Side-chain swaps in a minibinder against Clostridium FliT

The starting design is a 67-residue minibinder with two helices joined by a loop, modelled against the flagellar protein FliT from Clostridium.

Target sequence: MDLDECLETYKAITLELIEKTKHGEDLEELLAQRSKVINEIGNIDFSKEELKNKISDLLILELDSELQSLVKAEKIKTKKQIDALRKNREARKNYGKIQEKPNFFSARS

Starting design: QNRRRYRRLKRLARRNARNNIRFAKLLLARILSNEEDEDDGGSSESALAIAILISIRKLLKEARADQ

The two are predicted to dock like this:
């Protein structure tokens, strides 16, 4: 593939990753494909002028940053769900243990 | 299940950050190639290199926050 094809492919995969991240879909295959494209770009002999003309038009690095932010947000959201479920289980356990109400503990201290 | 998903997302975030940084560094190396170290009056090459450096700095900051 030449540089243009590689950069367009990288951009297309990144856009698909962004959409899959929003929908909680699996990312591993697309991440592997994008990594192969990075390797191909590293093996292509191209000039700085070719790169300047393409990279400014493609906004690829902005898309990379957006993808990273979305994946981190999904990670944080999942962590909050884990913490909420743990808190609910602990509250239920403590409530069950307290149901054997000793009379002297029903007084306020 | 949620713990497995969290660990997977953590791995994917680290892998994605490393690959994004690798890609940005590859682009920067080609822009800063010594084969074209000349005094061209156009500063568009310097502006592109600066934009890539800013992107690398941002990606590194995000990768450290994931640790």
């Amino acid at each position: 593939m030449d540089l243009d094809e590689c950069l367009e492919t990288y951009k297309a995969i990144t856009l698909e990753l962004i959409e899959k991240t929003k929908h909680g879909e699996d990312l591993e295959e697309l991440l592997a494909q994008r990594s192969k494209v990075i390797n191909e770009i590293g093996n292509i002999d191209f000039s700085k002028e070719e790169l300047k003309n393409k990279i400014s038009d493609l906004l690829i690095l902005e898309l990379d940053s957006e993808l990273q932010s979305l994946v981190k947000a999904e990670k944080i959201k999942t962590k909050k769900q884990i913490d909420a479920l743990r808190k609910n289980r602990e509250a239920r356990k403590n409530y069950g243990k307290i149901q054997e109400k000793p009379n002297f503990f029903s007084a306020r201290s | 299940q949620n713990r497995r998903r969290y660990r997977r997302l953590k791995r994917l975030a680290r892998r994605n950050a490393r690959n994004n940084i690798r890609f940005a560094k590859l682009l920067l190396a080609r822009i800063l190639s010594n084969e074209e170290d000349e005094d061209d009056g156009g500063s568009s090459e310097s502006a592109l290199a600066i934009a890539i450096l800013i992107s690398i700095r941002k990606l590194l900051k995000e990768a450290r926050a994931d640790q």

The binder's first helix lies along the target, running from target I82 and K75, past L31 and R34, to the nonpolar surface around I38 and L51. Its loop passes target K48, and its second helix returns along L61, S65 and K72. All structures and effects described here come from computation, with none measured by experiment. Each design is made from the best one so far, called the reference, and compared with it. Swaps always name binder positions.

Design 1. R30T replaces an arginine in the first helix that hydrogen-bonds to the backbone of target G42 and I44 and rests against F46. The swap is predicted to be harmful. Threonine touches target F46 and L51, but the backbone hydrogen bonds are gone, probably because it is too short to reach. The starting design remains the reference.

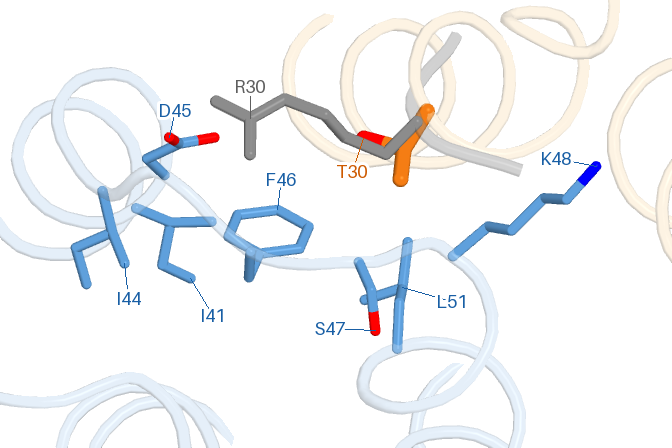
R30T near target I44, F46 and L51, with the old side chain gray, the new one orange and target residues blue. Here and below, any dashes link polar atoms that lie close in one sampled model; the discussion ignores those that don't recur across predictions.

Design 2. E36A removes a loop glutamate that forms a salt bridge with target K48. The result is a large predicted loss, with no reliable placement of the binder, and the swap is dropped. The charge pair may help hold the loop, although one exposed salt bridge hardly explains so great an effect.

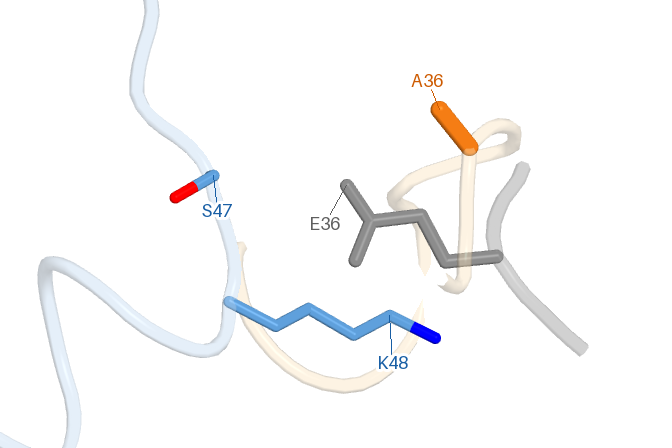
E36A beside target S47 and K48.

Design 3. L9N alters a first-helix leucine that lies against target E74 and K75. It is predicted to destabilize the complex severely and is discarded. No dependable pose emerges. Both target residues have carbon stems beneath their charged tips, which leucine can plausibly cover better than a short, polar asparagine.

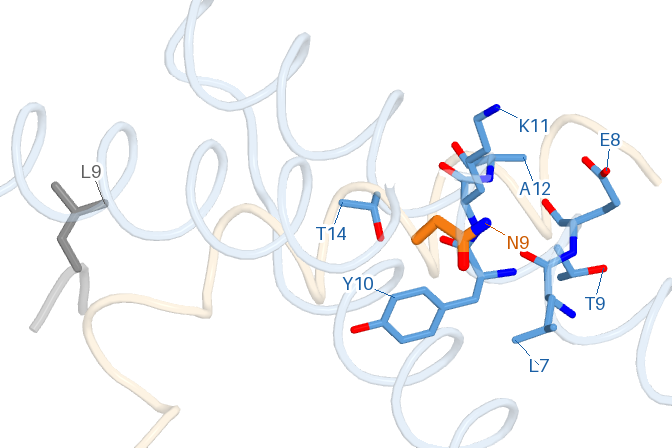
L9N overlaid on the reference pose, with target residues including L7, Y10 and K11.

Design 4. E45I changes a loop glutamate that touches target K48 and K52 and pairs with the charge of K48. The swap is predicted to be harmless but brings no gain, so the reference stands. Isoleucine keeps only the contact with target K52, suggesting that this particular salt bridge is dispensable.

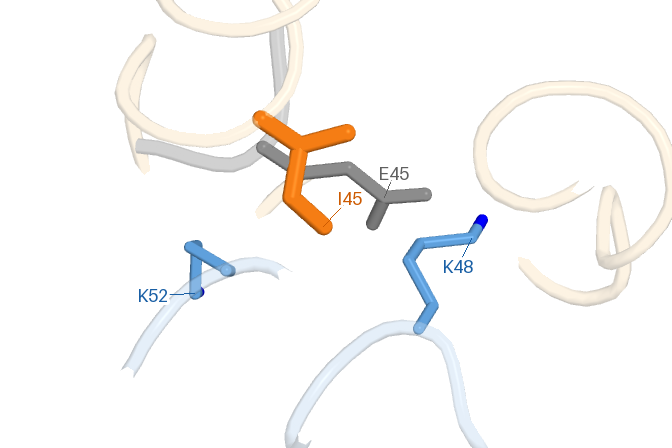
E45I with target K48 and K52.

Design 5. A17H enlarges a first-helix alanine that only grazes target Q68. It is predicted to be very harmful and is not kept. The binder's position becomes uncertain. An imidazole ring may not fit where a methyl group sits, though the faint original contact says little about the cause.

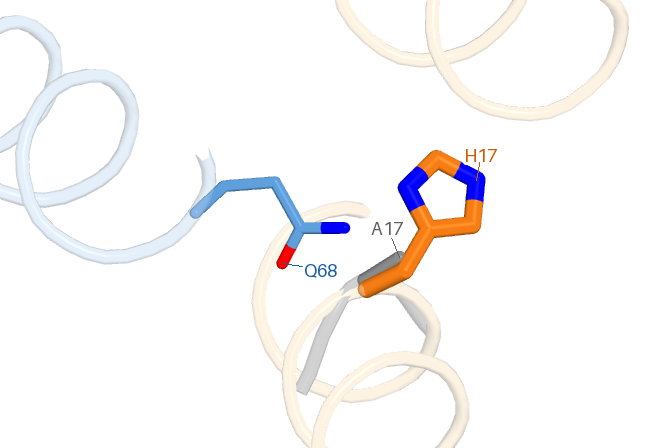
A17H next to target Q68.

Design 6. N16D puts a charge on a first-helix asparagine that nestles against target L31 and L67 and hydrogen-bonds to R34 and Q68. A large predicted loss follows, and the reference is unchanged. The model finds no convincing pose. Although target R34 could offer a countercharge, stripping water from a carboxylate between leucines probably costs too much.

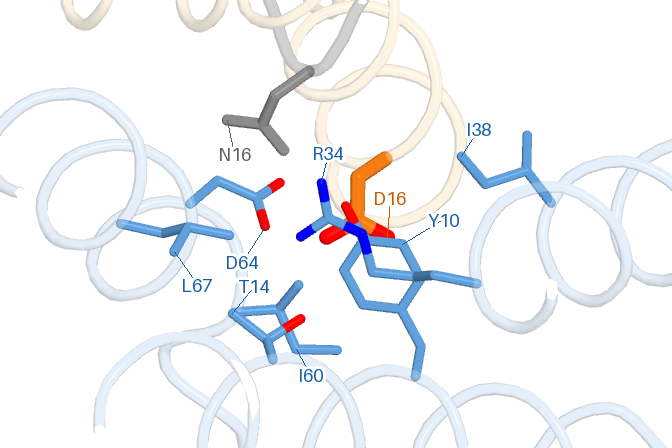
N16D overlaid on the reference pose, with target residues including R34, D64 and L67.

Design 7. L59N replaces a second-helix leucine that has no consistent contact with the target. The swap is predicted to be helpful, and this design becomes the reference. Asparagine merely brushes target Q68, but neighboring binder K58 now lies against Q68 and hydrogen-bonds to it and to S69. Meanwhile binder N16 loses its hydrogen bond to target Q68, binder I52 leaves target L61, and binder D66 loses its salt bridge to target K75. The benefit seems indirect, perhaps a resettling of the second helix.

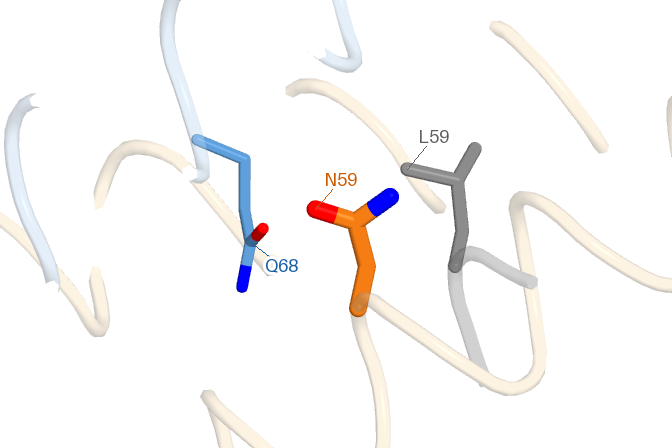
L59N near target Q68.

Design 8. L9Q changes the leucine lying against target E74 and K75. It is predicted to be strongly destabilizing and is set aside. Again the binder has no trustworthy placement. Glutamine is longer than asparagine yet fares similarly, which points to polarity more than reach as the problem.

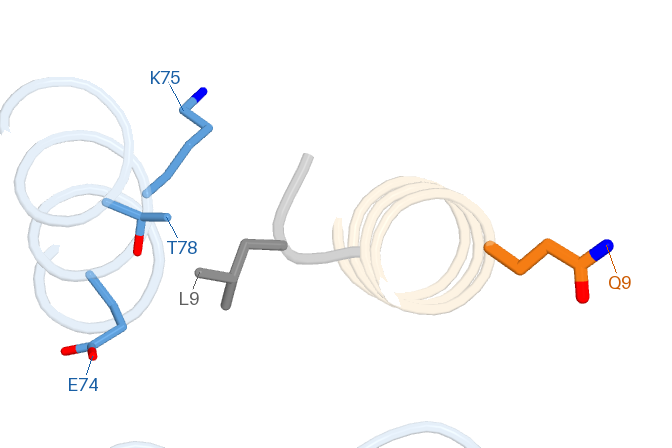
L9Q overlaid on the reference pose, with target E74, K75 and T78.

Design 9. N16H/F23Y/L26A/L48I alters both helices. Binder N16 touches target L31, L67 and R34; F23 sits among target Y10, I38, I41 and I60; L26 meets target I41 and G42; and L48 meets target K52. The combination gives a large predicted loss and is not carried forward. No pose is well defined. A hydroxyl pushed into a nonpolar pocket, or a gap left by alanine, could contribute, but no swap can be singled out.

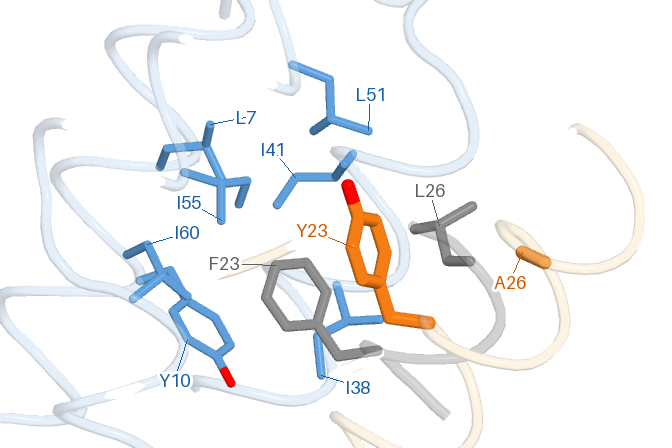
F23Y and L26A overlaid on the reference pose, with target Y10, I38, I41 and I60.

Design 10. K10Y exchanges a first-helix lysine that rests against target K75. The swap is predicted to be very harmful, leaving design 7 as the reference. The complex cannot be placed with confidence. A rigid ring may fit less well than a flexible chain, but the original contact does not account for the size of the loss.

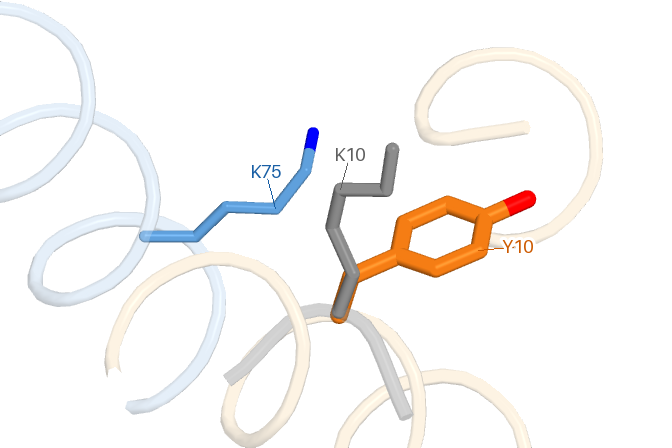
K10Y beside target K75.

Design 11. R5K/L9M/L27V/E45K changes the first helix and the loop. Binder R5 touches target T78, L9 touches target E74 and K75, and L27 touches target L51 and I55. Binder E45 pairs with target K48 and touches K52, but also lies near the like charge of E49. The set is predicted to stabilize the complex and becomes the reference. Binder K5 adds a salt bridge to target E74, M9 and V27 keep their predecessors' partners, and K45 has no lasting contact. Binder N19 gains hydrogen bonds to target R34 and S35, while binder F23 slips off target I41. The new polar contacts and relief of repulsion may both help, though the credit cannot be divided.

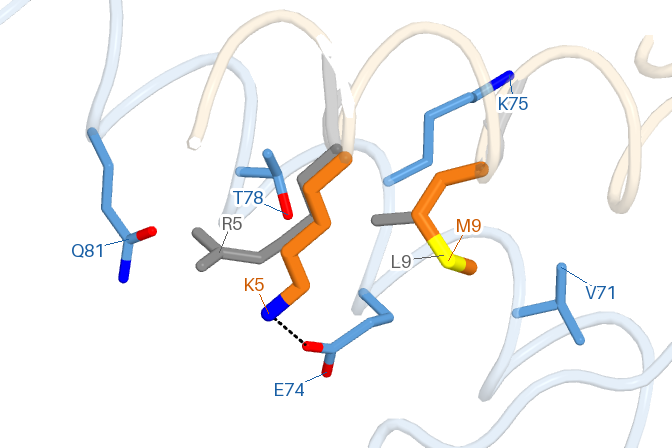
L9M and R5K with target E74, K75 and T78.

Design 12. N2L/F23L/V27L/A51L introduces leucine in both helices. Binder N2 touches target I82; F23 is surrounded by target L7, Y10, I38, I55 and I60; V27 meets target L51 and I55; and A51 skims target L61. The outcome is a predicted loss, so design 11 stays. Binder L2 adds target Q81 and the contacts at positions 27 and 51 are unchanged, but binder L23 gives up target L7, I55 and I60 while picking up I41. Binder N19 also loses its hydrogen bonds, although others form to target Q68. A less well filled pocket at position 23 is a plausible cause, untested on its own.

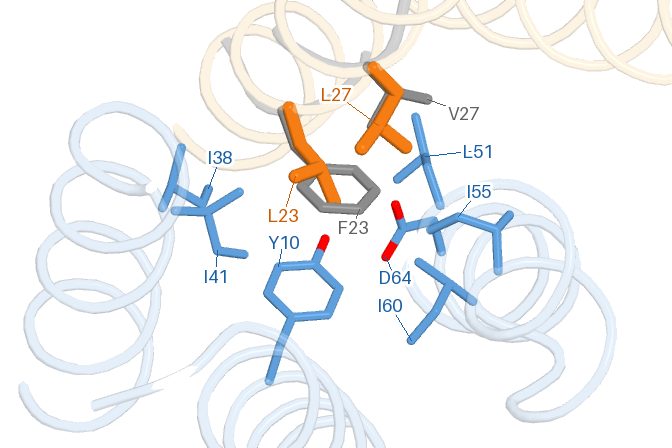
F23L and V27L with target Y10, I38, L51 and I55.

Design 13. N16V replaces the asparagine that sits against target L31 and L67 and hydrogen-bonds to R34. This is a predicted gain, and it is carried forward as the reference. Valine gives up the hydrogen bond but stays against both leucines. Binder N19 now touches target L31 and binder N20 bonds to the backbone of target D64, while binder L12 leaves target E28. The site appears to prefer a compact nonpolar group, in keeping with the loss seen for aspartate.

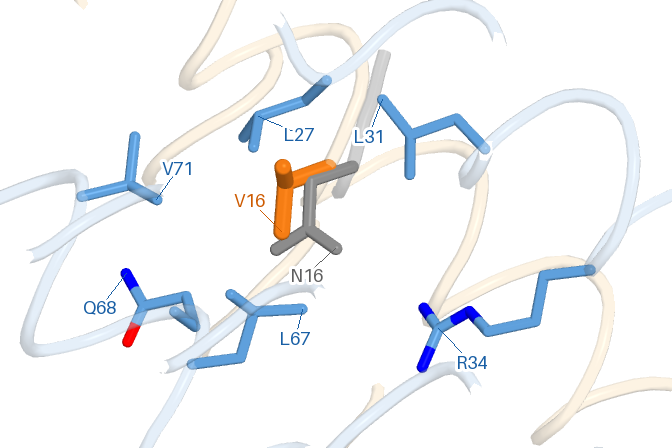
N16V among target L31, R34 and L67.

Design 14. A24L enlarges a first-helix alanine with no regular target contact. It is predicted to be neutral and is not adopted. Leucine only skims target L61 and D64, and binder L48 gains a contact with target L61. There seems to be room here, but little to gain by filling it.

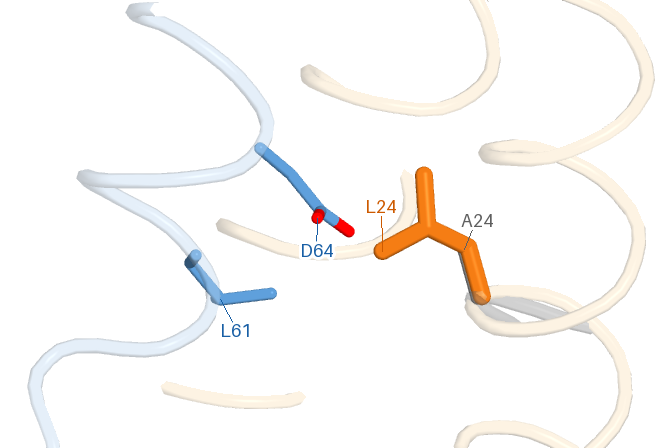
A24L near target L61 and D64.

Design 15. K5Q/V16D/S33Q/E36D changes binder K5, which touches target T78, and V16, which sits against target L31 and L67. It also changes binder S33 and E36, loop residues that in this reference only graze target K48. The set is predicted to destabilize the complex greatly and is dropped. No credible pose results. Aspartate at position 16 is the leading suspect, given design 6, but the other swaps may contribute.

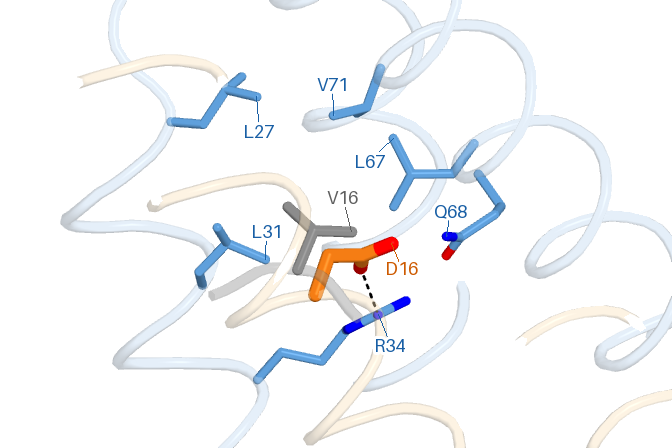
V16D with target L31, R34 and L67.

Design 16. N19Q lengthens a first-helix asparagine that touches target L31 and hydrogen-bonds to R34 and S35. The swap is predicted to be harmless, with no advantage, and design 13 remains the reference. Glutamine keeps the bond to target R34, trades the one to S35 for the backbone of L31, and lies along R34, S35 and I38. Either amide apparently finds suitable partners.

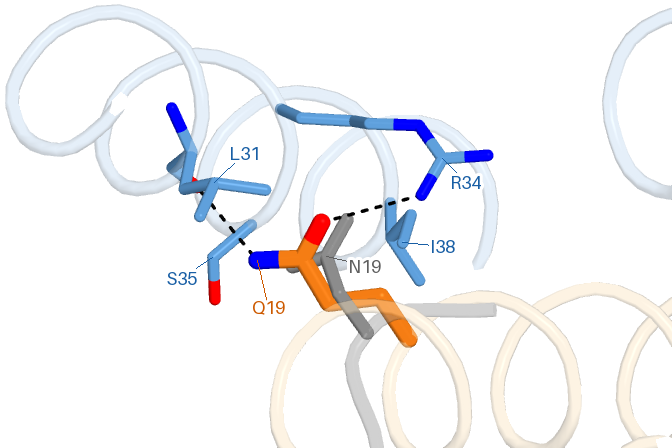
N19Q with target L31, R34, S35 and I38.

Design 17. N2S/V16F/N20T/R22Q falls entirely in the first helix. Binder N2 touches target I82, and V16 touches target L31 and L67. Binder N20 hydrogen-bonds to target R34 and the D64 backbone, while R22 bonds to target S35 and N39 and rests on I38. The combination is predicted to be very harmful and is not kept. Binder F16 reaches further, to target L17, L27 and V71, but T20 loses the backbone bond and Q22 the bond to S35. Binder K58 also loses target S69, and binder K45 approaches the like charge of target K48. The ring may wedge the partners out of register, or the lost hydrogen bonds may matter more; the effects cannot be separated.

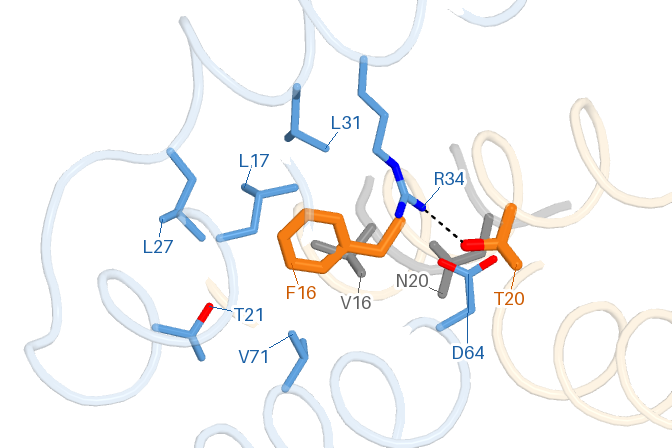
V16F and N20T with target L27, L31, R34 and D64.

The best design overall is design 13, which carries R5K/L9M/N16V/L27V/E45K/L59N. It shows a large predicted gain over the start, and its interface is modelled with confidence.

Final design: QNRRKYRRMKRLARRVARNNIRFAKLVLARILSNEEDEDDGGSSKSALAIAILISIRKNLKEARADQ

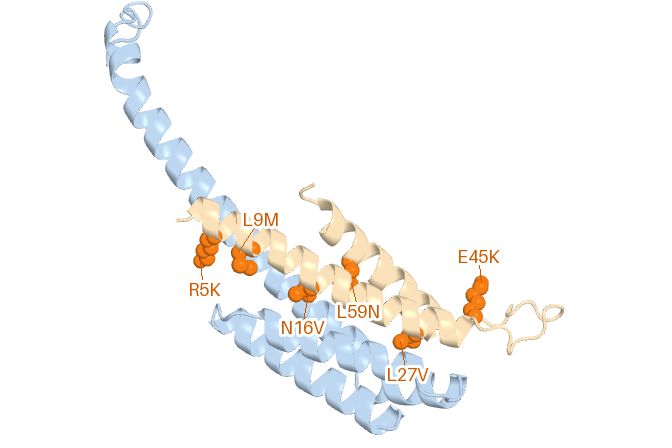
The whole final complex, with the target pale blue, the binder pale orange and side chains that differ from the start as orange spheres.

For this target, the predictions favor a long first helix with well-fitted nonpolar side chains: leucine or methionine at binder position 9 against target E74 and K75, and valine at 16 against target L31 and L67. The best design also keeps phenylalanine at 23 in the pocket around target Y10, I38 and I60, leucine at 26 and valine at 27, although these were changed only in combination.

Around this core, the predictions favor hydrogen bonding. Arginine at binder position 30 reaches the backbone of target G42 and I44, and either amide at 19 engages target R34. Binder N20 and R22 bond to target R34, D64, S35 and N39. In the second helix, asparagine at 59 is preferred to leucine, with binder K58 bonding to target S65, Q68 and S69. Positions 24 and 45 appear tolerant.

The predictions argue against polar amides at binder position 9, aspartate at 16, tyrosine at 10, histidine at 17, threonine at 30 and alanine at 36. Rings at position 16 also merit caution, though they appeared only alongside other swaps.